# Designing a minibinder against a Rossellomorea aldolase

A tryptophan sits on one strand of fructose-bisphosphate aldolase from Rossellomorea, and that strand and its surroundings are the site for a 69-residue minibinder. All structures and binding outcomes here are computed estimates, and none has been measured.

Target sequence: MHISRGAVISYINDEEYKELSTEGLDHPSKNDFRKFTFTLNIEHSEDVIKRDITFPDDQVWKKTIDTIDGQKRYWVGKGNEQNNEDENVVTYYREFIFYSKGLTNKDIKKALNTIEFEVYIETEVGTPTEETYRVGDYIEVPSQSGH

Starting binder: SRVRYPFDFKGAANRLTIGAYARRILELYRFIEEHAHQMSPEDLAEQRAELREAIERLLARIEEERRRQ

In silico complex, binder last:
Amino acid sequence: MHISRGAVISYINDEEYKELSTEGLDHPSKNDFRKFTFTLNIEHSEDVIKRDITFPDDQVWKKTIDTIDGQKRYWVGKGNEQNNEDENVVTYYREFIFYSKGLTNKDIKKALNTIEFEVYIETEVGTPTEETYRVGDYIEVPSQSGH
Amino acid sequence: SRVRYPFDFKGAANRLTIGAYARRILELYRFIEEHAHQMSPEDLAEQRAELREAIERLLARIEEERRRQ
């Protein structure tokens, strides 16, 4: 069984910023926005007899970001998921852009650590895998270019 | 699993420029044309309903902008 997961918070590029409506924001700039990306991939053998994976509600991402300081910060998002019982592969993908002005990386990581994935996989032989993944534990923040 | 266009049109309705929102609508339209044969009737109906609702939101935004001018 192979599990890979990743989370990245980055700044957005000019093309992404051009698409955003910034009406109502005080002197907005591209650097006021960040993009979060989360991926989870699970590959397992055919001898799995039970697979139970709990994904967060689609609304949890927006609610989590908007609750950091009560300001509405979620902007746009997309994602997909594949969890077919007859396949040996599970995928989960989410990305969203949010208004990050006034937030530290610590504020963002703490909030995202309230989002959890639960994975239970049982094979014919051996001990079942039962794990909980907290999103904030995997966050990578690439160095900000601005120098 | 379901075959669907991976974008939240309802959440984005006032967070994208009118032009960007319109471009996303065109992408959904093309996606439906391209993948309709791979969709269940239920999934296809849901995607067509989402397309219709997104267009209605776009038209409402355009009319509101016209009235401000």

Each mutant is built on the working design, the best so far, and compared with it. Mutated residues belong to the binder, and the partners they touch belong to the target.

## The strand and the tryptophan patch

Pro6, in the binder's strand, only grazes Lys78, Gly79 and Asn80, while helical Gln38 has no steady partner. If p.Pro6Asp + p.Gln38Ala were made, would predicted binding suffer?

Result: No, it improves, and this becomes the working design. Asp6 pairs backbones with Gly79, which proline's missing amide hydrogen hinders, and forms a salt bridge with Arg94. Ala38 only brushes Asn84, so Asp6 is the likelier, though unproven, cause.

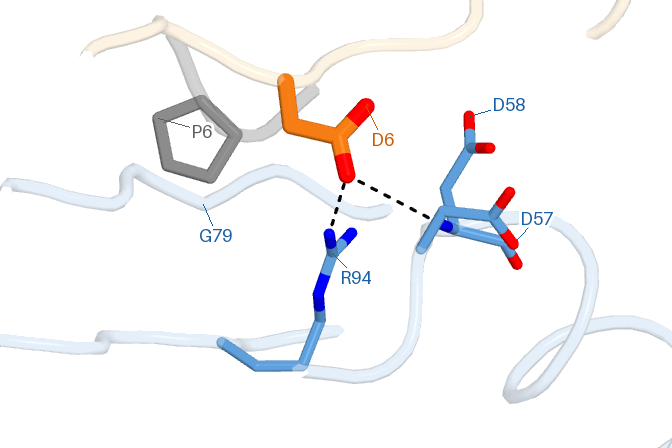
p.Pro6Asp near target Asp58, Gly79 and Arg94, with the old binder overlaid on the new pose (old side chain gray, new orange, target blue). In every panel, a dashed line is a polar contact in that particular model; some don't hold up in repeat predictions, and the text doesn't count them.

Ala12, in the first helix, grazes Val76. Loop residue Arg15 lies against Trp75 and hydrogen-bonds to the backbones of Ser21 and Tyr74. True or false: p.Ala12Met + p.Arg15Tyr strengthens predicted binding.

Result: False; it weakens. Met12 contacts Val76 and Tyr15 hydrogen-bonds to Trp75, but arginine's backbone bonds disappear, which may outweigh those gains.

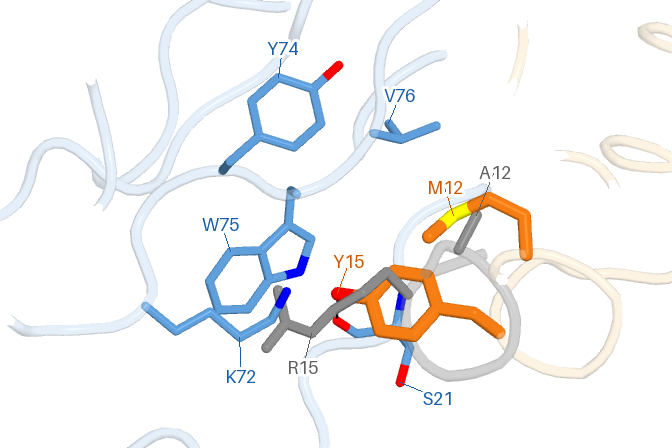
p.Arg15Tyr + p.Ala12Met near target Ser21, Trp75 and Val76.

In the binder's strand, Arg4 pairs backbones with Glu81, and Phe7 rests on Gly77 and Lys78. What does p.Arg4Thr + p.Phe7Asn do to modelled binding?

Result: It impairs it. Thr4 keeps the pairing, while Asn7 hardly reaches either partner. Lost packing or lost positive charge near Glu81 could be responsible.

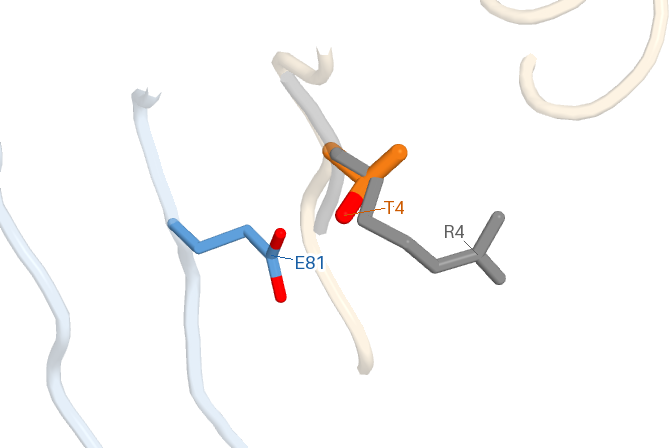
p.Arg4Thr beside target Glu81.

Take the same Arg4 and Phe7, along with Ala12 beside Val76. True or false: p.Arg4Glu + p.Phe7Tyr + p.Ala12Leu changes predicted binding very little.

Result: False; it deteriorates sharply, and the binder shifts. Glu4 now pairs with Gly79 and bridges to Arg94, Tyr7 moves toward Lys62 and Tyr74, and Leu12 contacts Val76. The slipped strand register probably costs more than these contacts return.

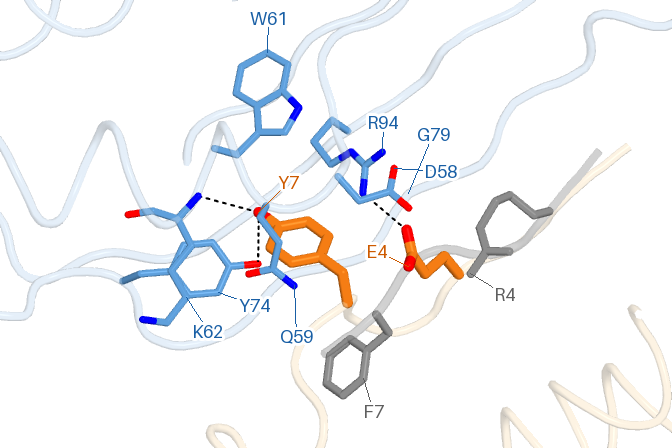
p.Phe7Tyr + p.Arg4Glu near target Asp58, Lys62, Tyr74 and Arg94.

Arg15 lies on Trp75, Ala20 in the second helix touches Glu19, and Ala38 brushes Asn84. Is p.Arg15Phe + p.Ala20Glu + p.Ala38Lys expected to keep, gain or lose binding?

Result: It is likely to lose a great deal. Phe15 stays on Trp75 but drops the Tyr74 bond, Glu20 brings like charge to Glu19, and Lys38 bonds to Gln82 and Asn84. The blame cannot be divided from this mutant alone.

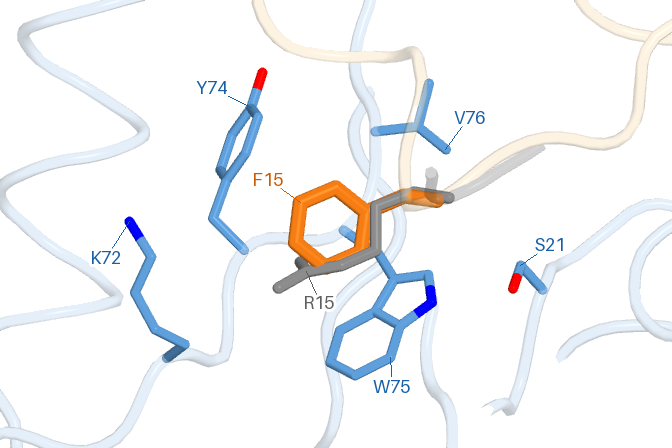
p.Arg15Phe near target Ser21, Tyr74 and Trp75.

Next to Arg15 and its Trp75 contact, Leu16 leans on Val76. Is p.Arg15Leu + p.Leu16Tyr expected to be affinity-enhancing or affinity-reducing?

Result: Strongly reducing, by prediction. Leu15 touches Lys72 and Trp75 without the Tyr74 bond, and Tyr16 spreads across Glu19, Leu20 and Val76. Hydrophobic bulk seems a poor substitute for arginine, which can both stack and donate hydrogen bonds.

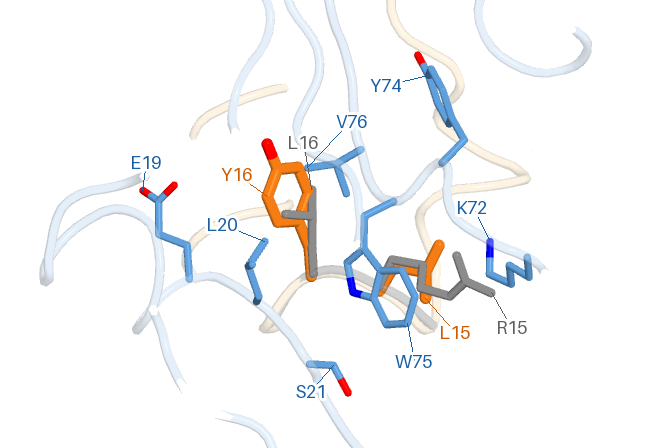
p.Arg15Leu + p.Leu16Tyr near target Glu19, Leu20, Trp75 and Val76.

Arg4 pairs with Glu81, Asp6 bridges to Arg94, and Arg15 covers Trp75. If p.Arg4Asn + p.Asp6Asn + p.Arg15Phe were made, would predicted binding suffer?

Result: Yes, it would. Backbone pairing survives and Phe15 still touches Trp75, but the Arg94 salt bridge and Tyr74 bond vanish. Either loss might contribute.

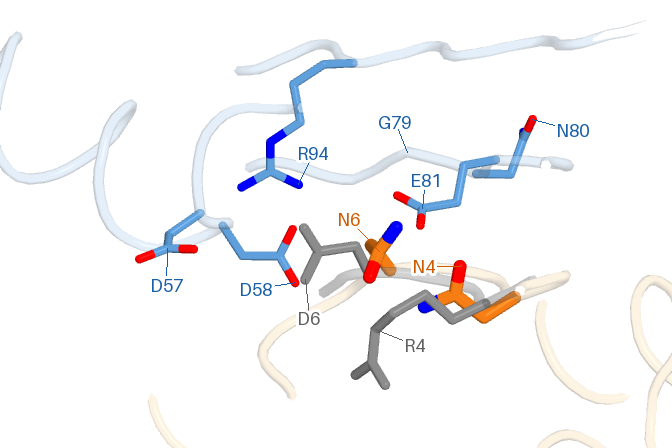
p.Asp6Asn + p.Arg4Asn near target Asp58, Gly79, Glu81 and Arg94.

## Around the target's Val76 and Lys78

Loop residue Asp8 sits near the like-charged Asp58, and Leu16 touches Val76. Helical Arg24 bridges to Glu19 but lies against the positive Lys78. True or false: p.Asp8Asn + p.Leu16Ile + p.Arg24Met strengthens predicted binding.

Result: True, and all three carry forward. Asn8 skims Asp58 and Gln59, Ile16 keeps Val76 and adds a backbone bond to Ser21, and Met24 touches Lys78. Relief of charge repulsion plausibly outweighs the lost salt bridge, though no mutation is tested alone.

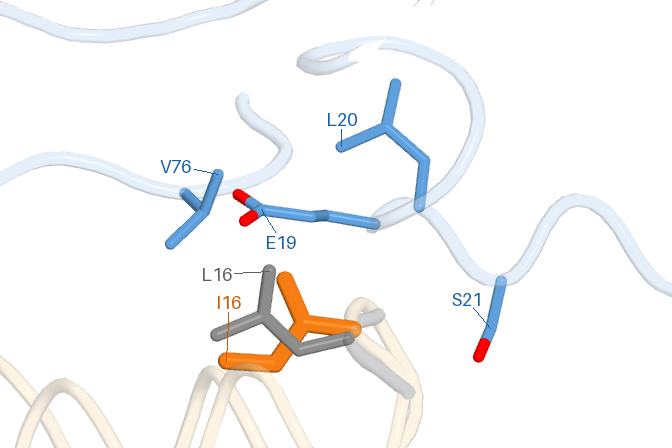
p.Leu16Ile near target Glu19, Ser21 and Val76.

Phe7 now covers Val76, Gly77 and Lys78. What does p.Phe7Ala do to modelled binding?

Result: It enhances it, giving a new working design. Ala7 touches only Lys78, while neighboring Asp6 gains a backbone bond to Arg94. A methyl group may let the strands settle together in a way that larger or polar side chains do not.

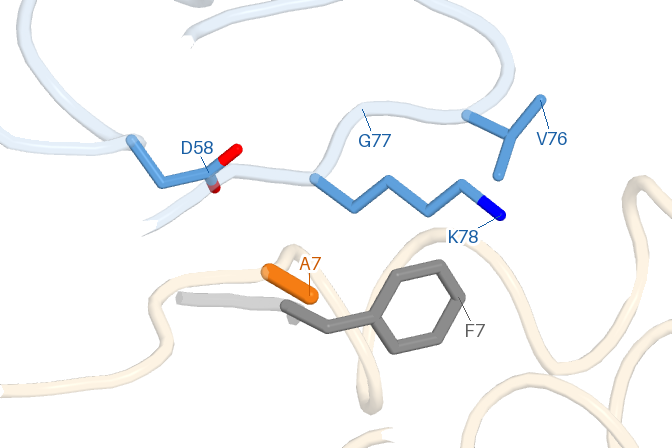
p.Phe7Ala near target Val76, Gly77 and Lys78.

## The binder's N-terminus and helices

Ser1 hydrogen-bonds to the backbones of Asn83 and Glu85. True or false: p.Ser1Asn changes predicted binding very little.

Result: True, so serine stays. Asn1 keeps the Glu85 bond and trades Asn83 for contact with Asn84, apparently an even exchange.

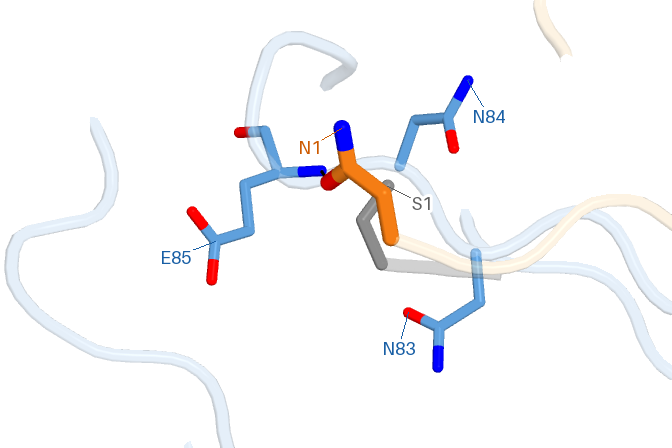
p.Ser1Asn near target Asn83, Asn84 and Glu85.

Ala7 touches Lys78, Gly11 in the first helix grazes Trp75, and Glu27 in the second forms a salt bridge with Lys78. Would you expect p.Ala7Lys + p.Gly11Asp + p.Glu27Ala to keep, gain or lose binding?

Result: A large loss is predicted. Lys7 lies against Lys78 just as Ala27 abandons it, and Asp11 approaches Asp58. All three plausibly worsen the charge match.

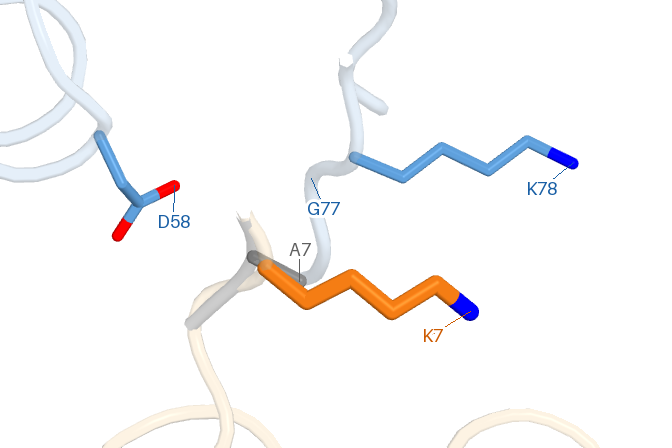
p.Ala7Lys near target Asp58, Gly77 and Lys78.

Arg2 rests on Glu81 and pairs backbones with Asn83, Ala20 touches Glu19, and Glu27 holds Lys78. Is p.Arg2Ile + p.Ala20Asp + p.Glu27Leu expected to enhance or reduce affinity?

Result: It is expected to reduce it greatly. The binder cannot be placed reliably, so no contacts explain the outcome, although this mutant also removes Glu27.

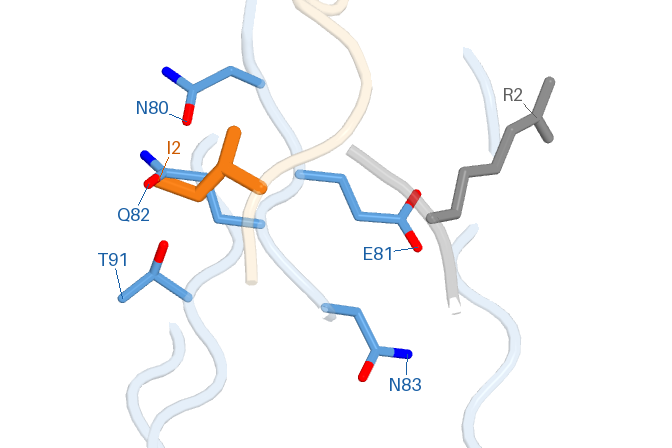
p.Arg2Ile, overlaid on the working design's pose, near target Glu81, Gln82 and Asn83.

Ala20 sits against the acidic Glu19. If p.Ala20Glu were made alone, would predicted binding suffer?

Result: No, it holds steady, and alanine stays. Glu20 brings like charge close, while the binder's Thr17 gains a hydrogen bond to Glu19, perhaps compensating. This points to p.Arg15Phe or p.Ala38Lys for the earlier loss.

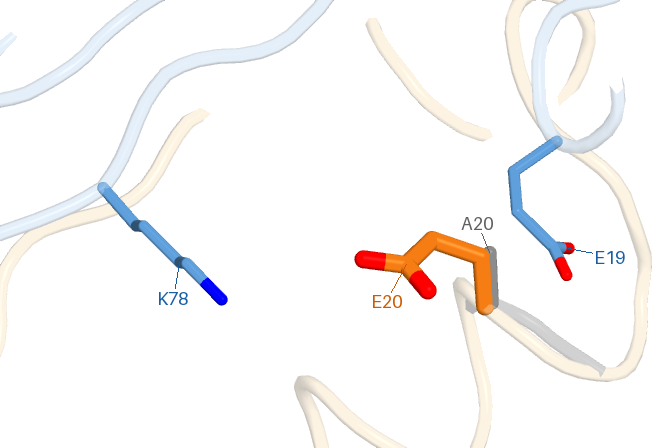
p.Ala20Glu near target Glu19 and Lys78.

Arg2 contacts Glu81 and Asn83. True or false: p.Arg2Lys strengthens predicted binding.

Result: False; it is essentially unchanged, and arginine stays. Lys2 makes the same contacts, as suits a similarly long, positive side chain.

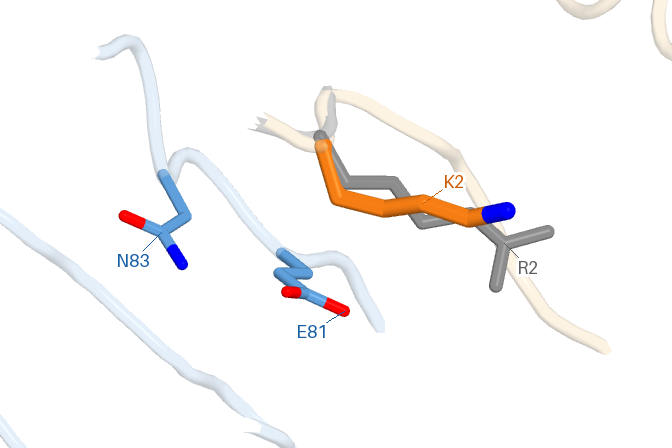
p.Arg2Lys near target Glu81 and Asn83.

## From the tryptophan patch back to the strand

Ala12 now sits snugly on Val76. What does p.Ala12Gly do to modelled binding?

Result: It impairs it. Gly12 loses Val76 and only skims Trp75. The methyl group probably supplies useful packing, and glycine may also loosen the helix.

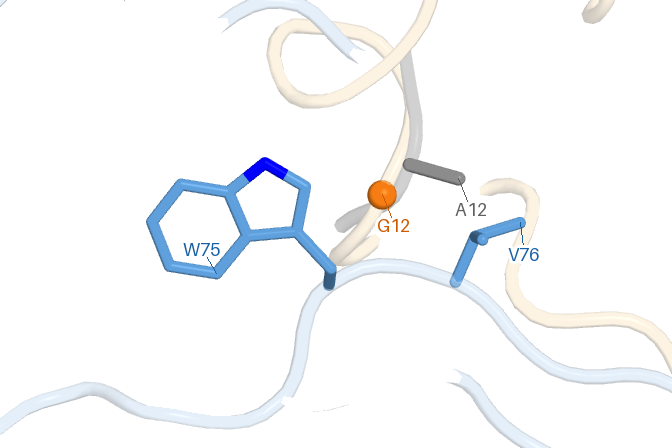
p.Ala12Gly near target Trp75 and Val76.

Ala12 touches Val76, while Arg15 lies on Trp75 and bonds to it and Ser21. True or false: p.Ala12Ile + p.Arg15Glu changes predicted binding very little.

Result: False; it deteriorates. Ile12 keeps Val76 and Glu15 bridges to Lys72, but the Trp75 bond goes. The binder's Asn8 also loses its contacts with Tyr74, Trp75 and Val76, possibly through crowding.

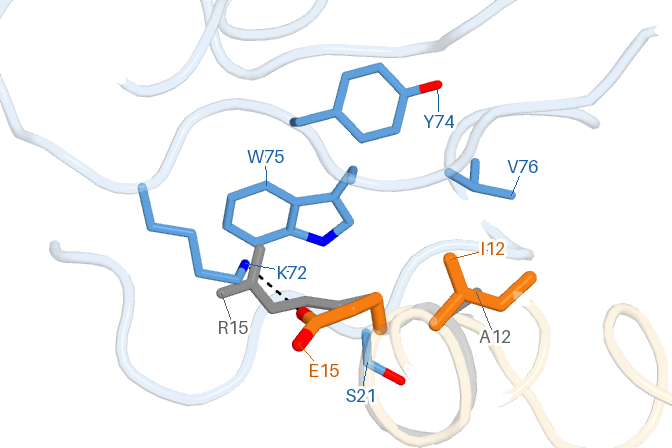
p.Arg15Glu + p.Ala12Ile near target Lys72, Trp75 and Val76.

Arg2 rests on Glu81, and Asp6 engages Asp58, Gly79 and Arg94. Is p.Arg2Asn + p.Asp6Tyr expected to keep, gain or lose binding?

Result: It is likely to keep it, and the working design stands. Both positions retain their backbone pairing. Tyr6 gives up the salt bridge but lies against Asp58, Lys78 and Arg94, while the binder's Arg4 gains bridges to Asp58 and Glu81, which may compensate.

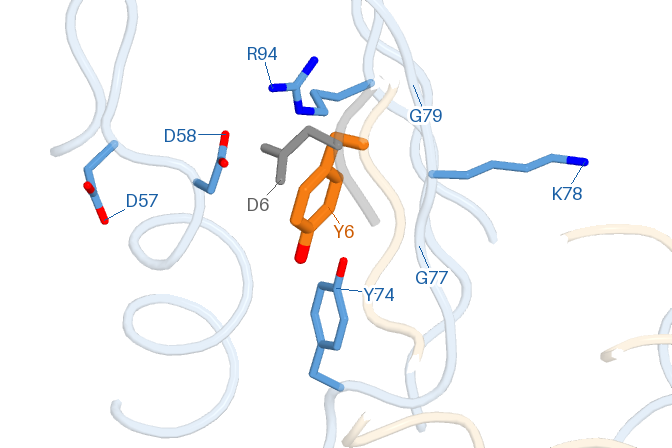
p.Asp6Tyr near target Asp58, Lys78, Gly79 and Arg94.

## What the target wants

The best design carries p.Pro6Asp + p.Phe7Ala + p.Asp8Asn + p.Leu16Ile + p.Arg24Met + p.Gln38Ala. It has a confidently modelled interface and is predicted to bind far better than the start.

Final binder: SRVRYDANFKGAANRITIGAYARMILELYRFIEEHAHAMSPEDLAEQRAELREAIERLLARIEEERRRQ

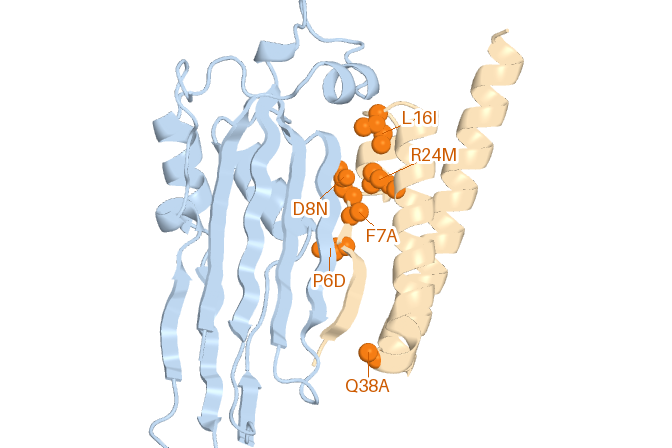
The final complex, with the target pale blue, the binder pale orange and the changed side chains as orange spheres.

The predictions favor a binder whose positions 2, 4, 6 and 8 pair backbones with the target's Asn83, Glu81, Gly79 and Gly77. Position 6 suits aspartate facing the target's Arg94, though tyrosine is tolerated alongside Asn2. Positions 1, 2 and 20 allow some variation.

They also favor alanine at binder positions 7 and 12, neutral asparagine at 8, and moderate hydrophobic side chains at 16 and 24 against the target's Val76. Arg15 on the target's Trp75, Glu27 against its Lys78, and Arg4 appear worth keeping: every mutant replacing them scores as a weaker predicted binder, although always with other changes present.

Designs fare better in these predictions when they avoid proline at 6, bulk at 7, glycine or large side chains at 12, acidic residues at 8 or 11 near the target's Asp58, and positive charge beside its Lys78.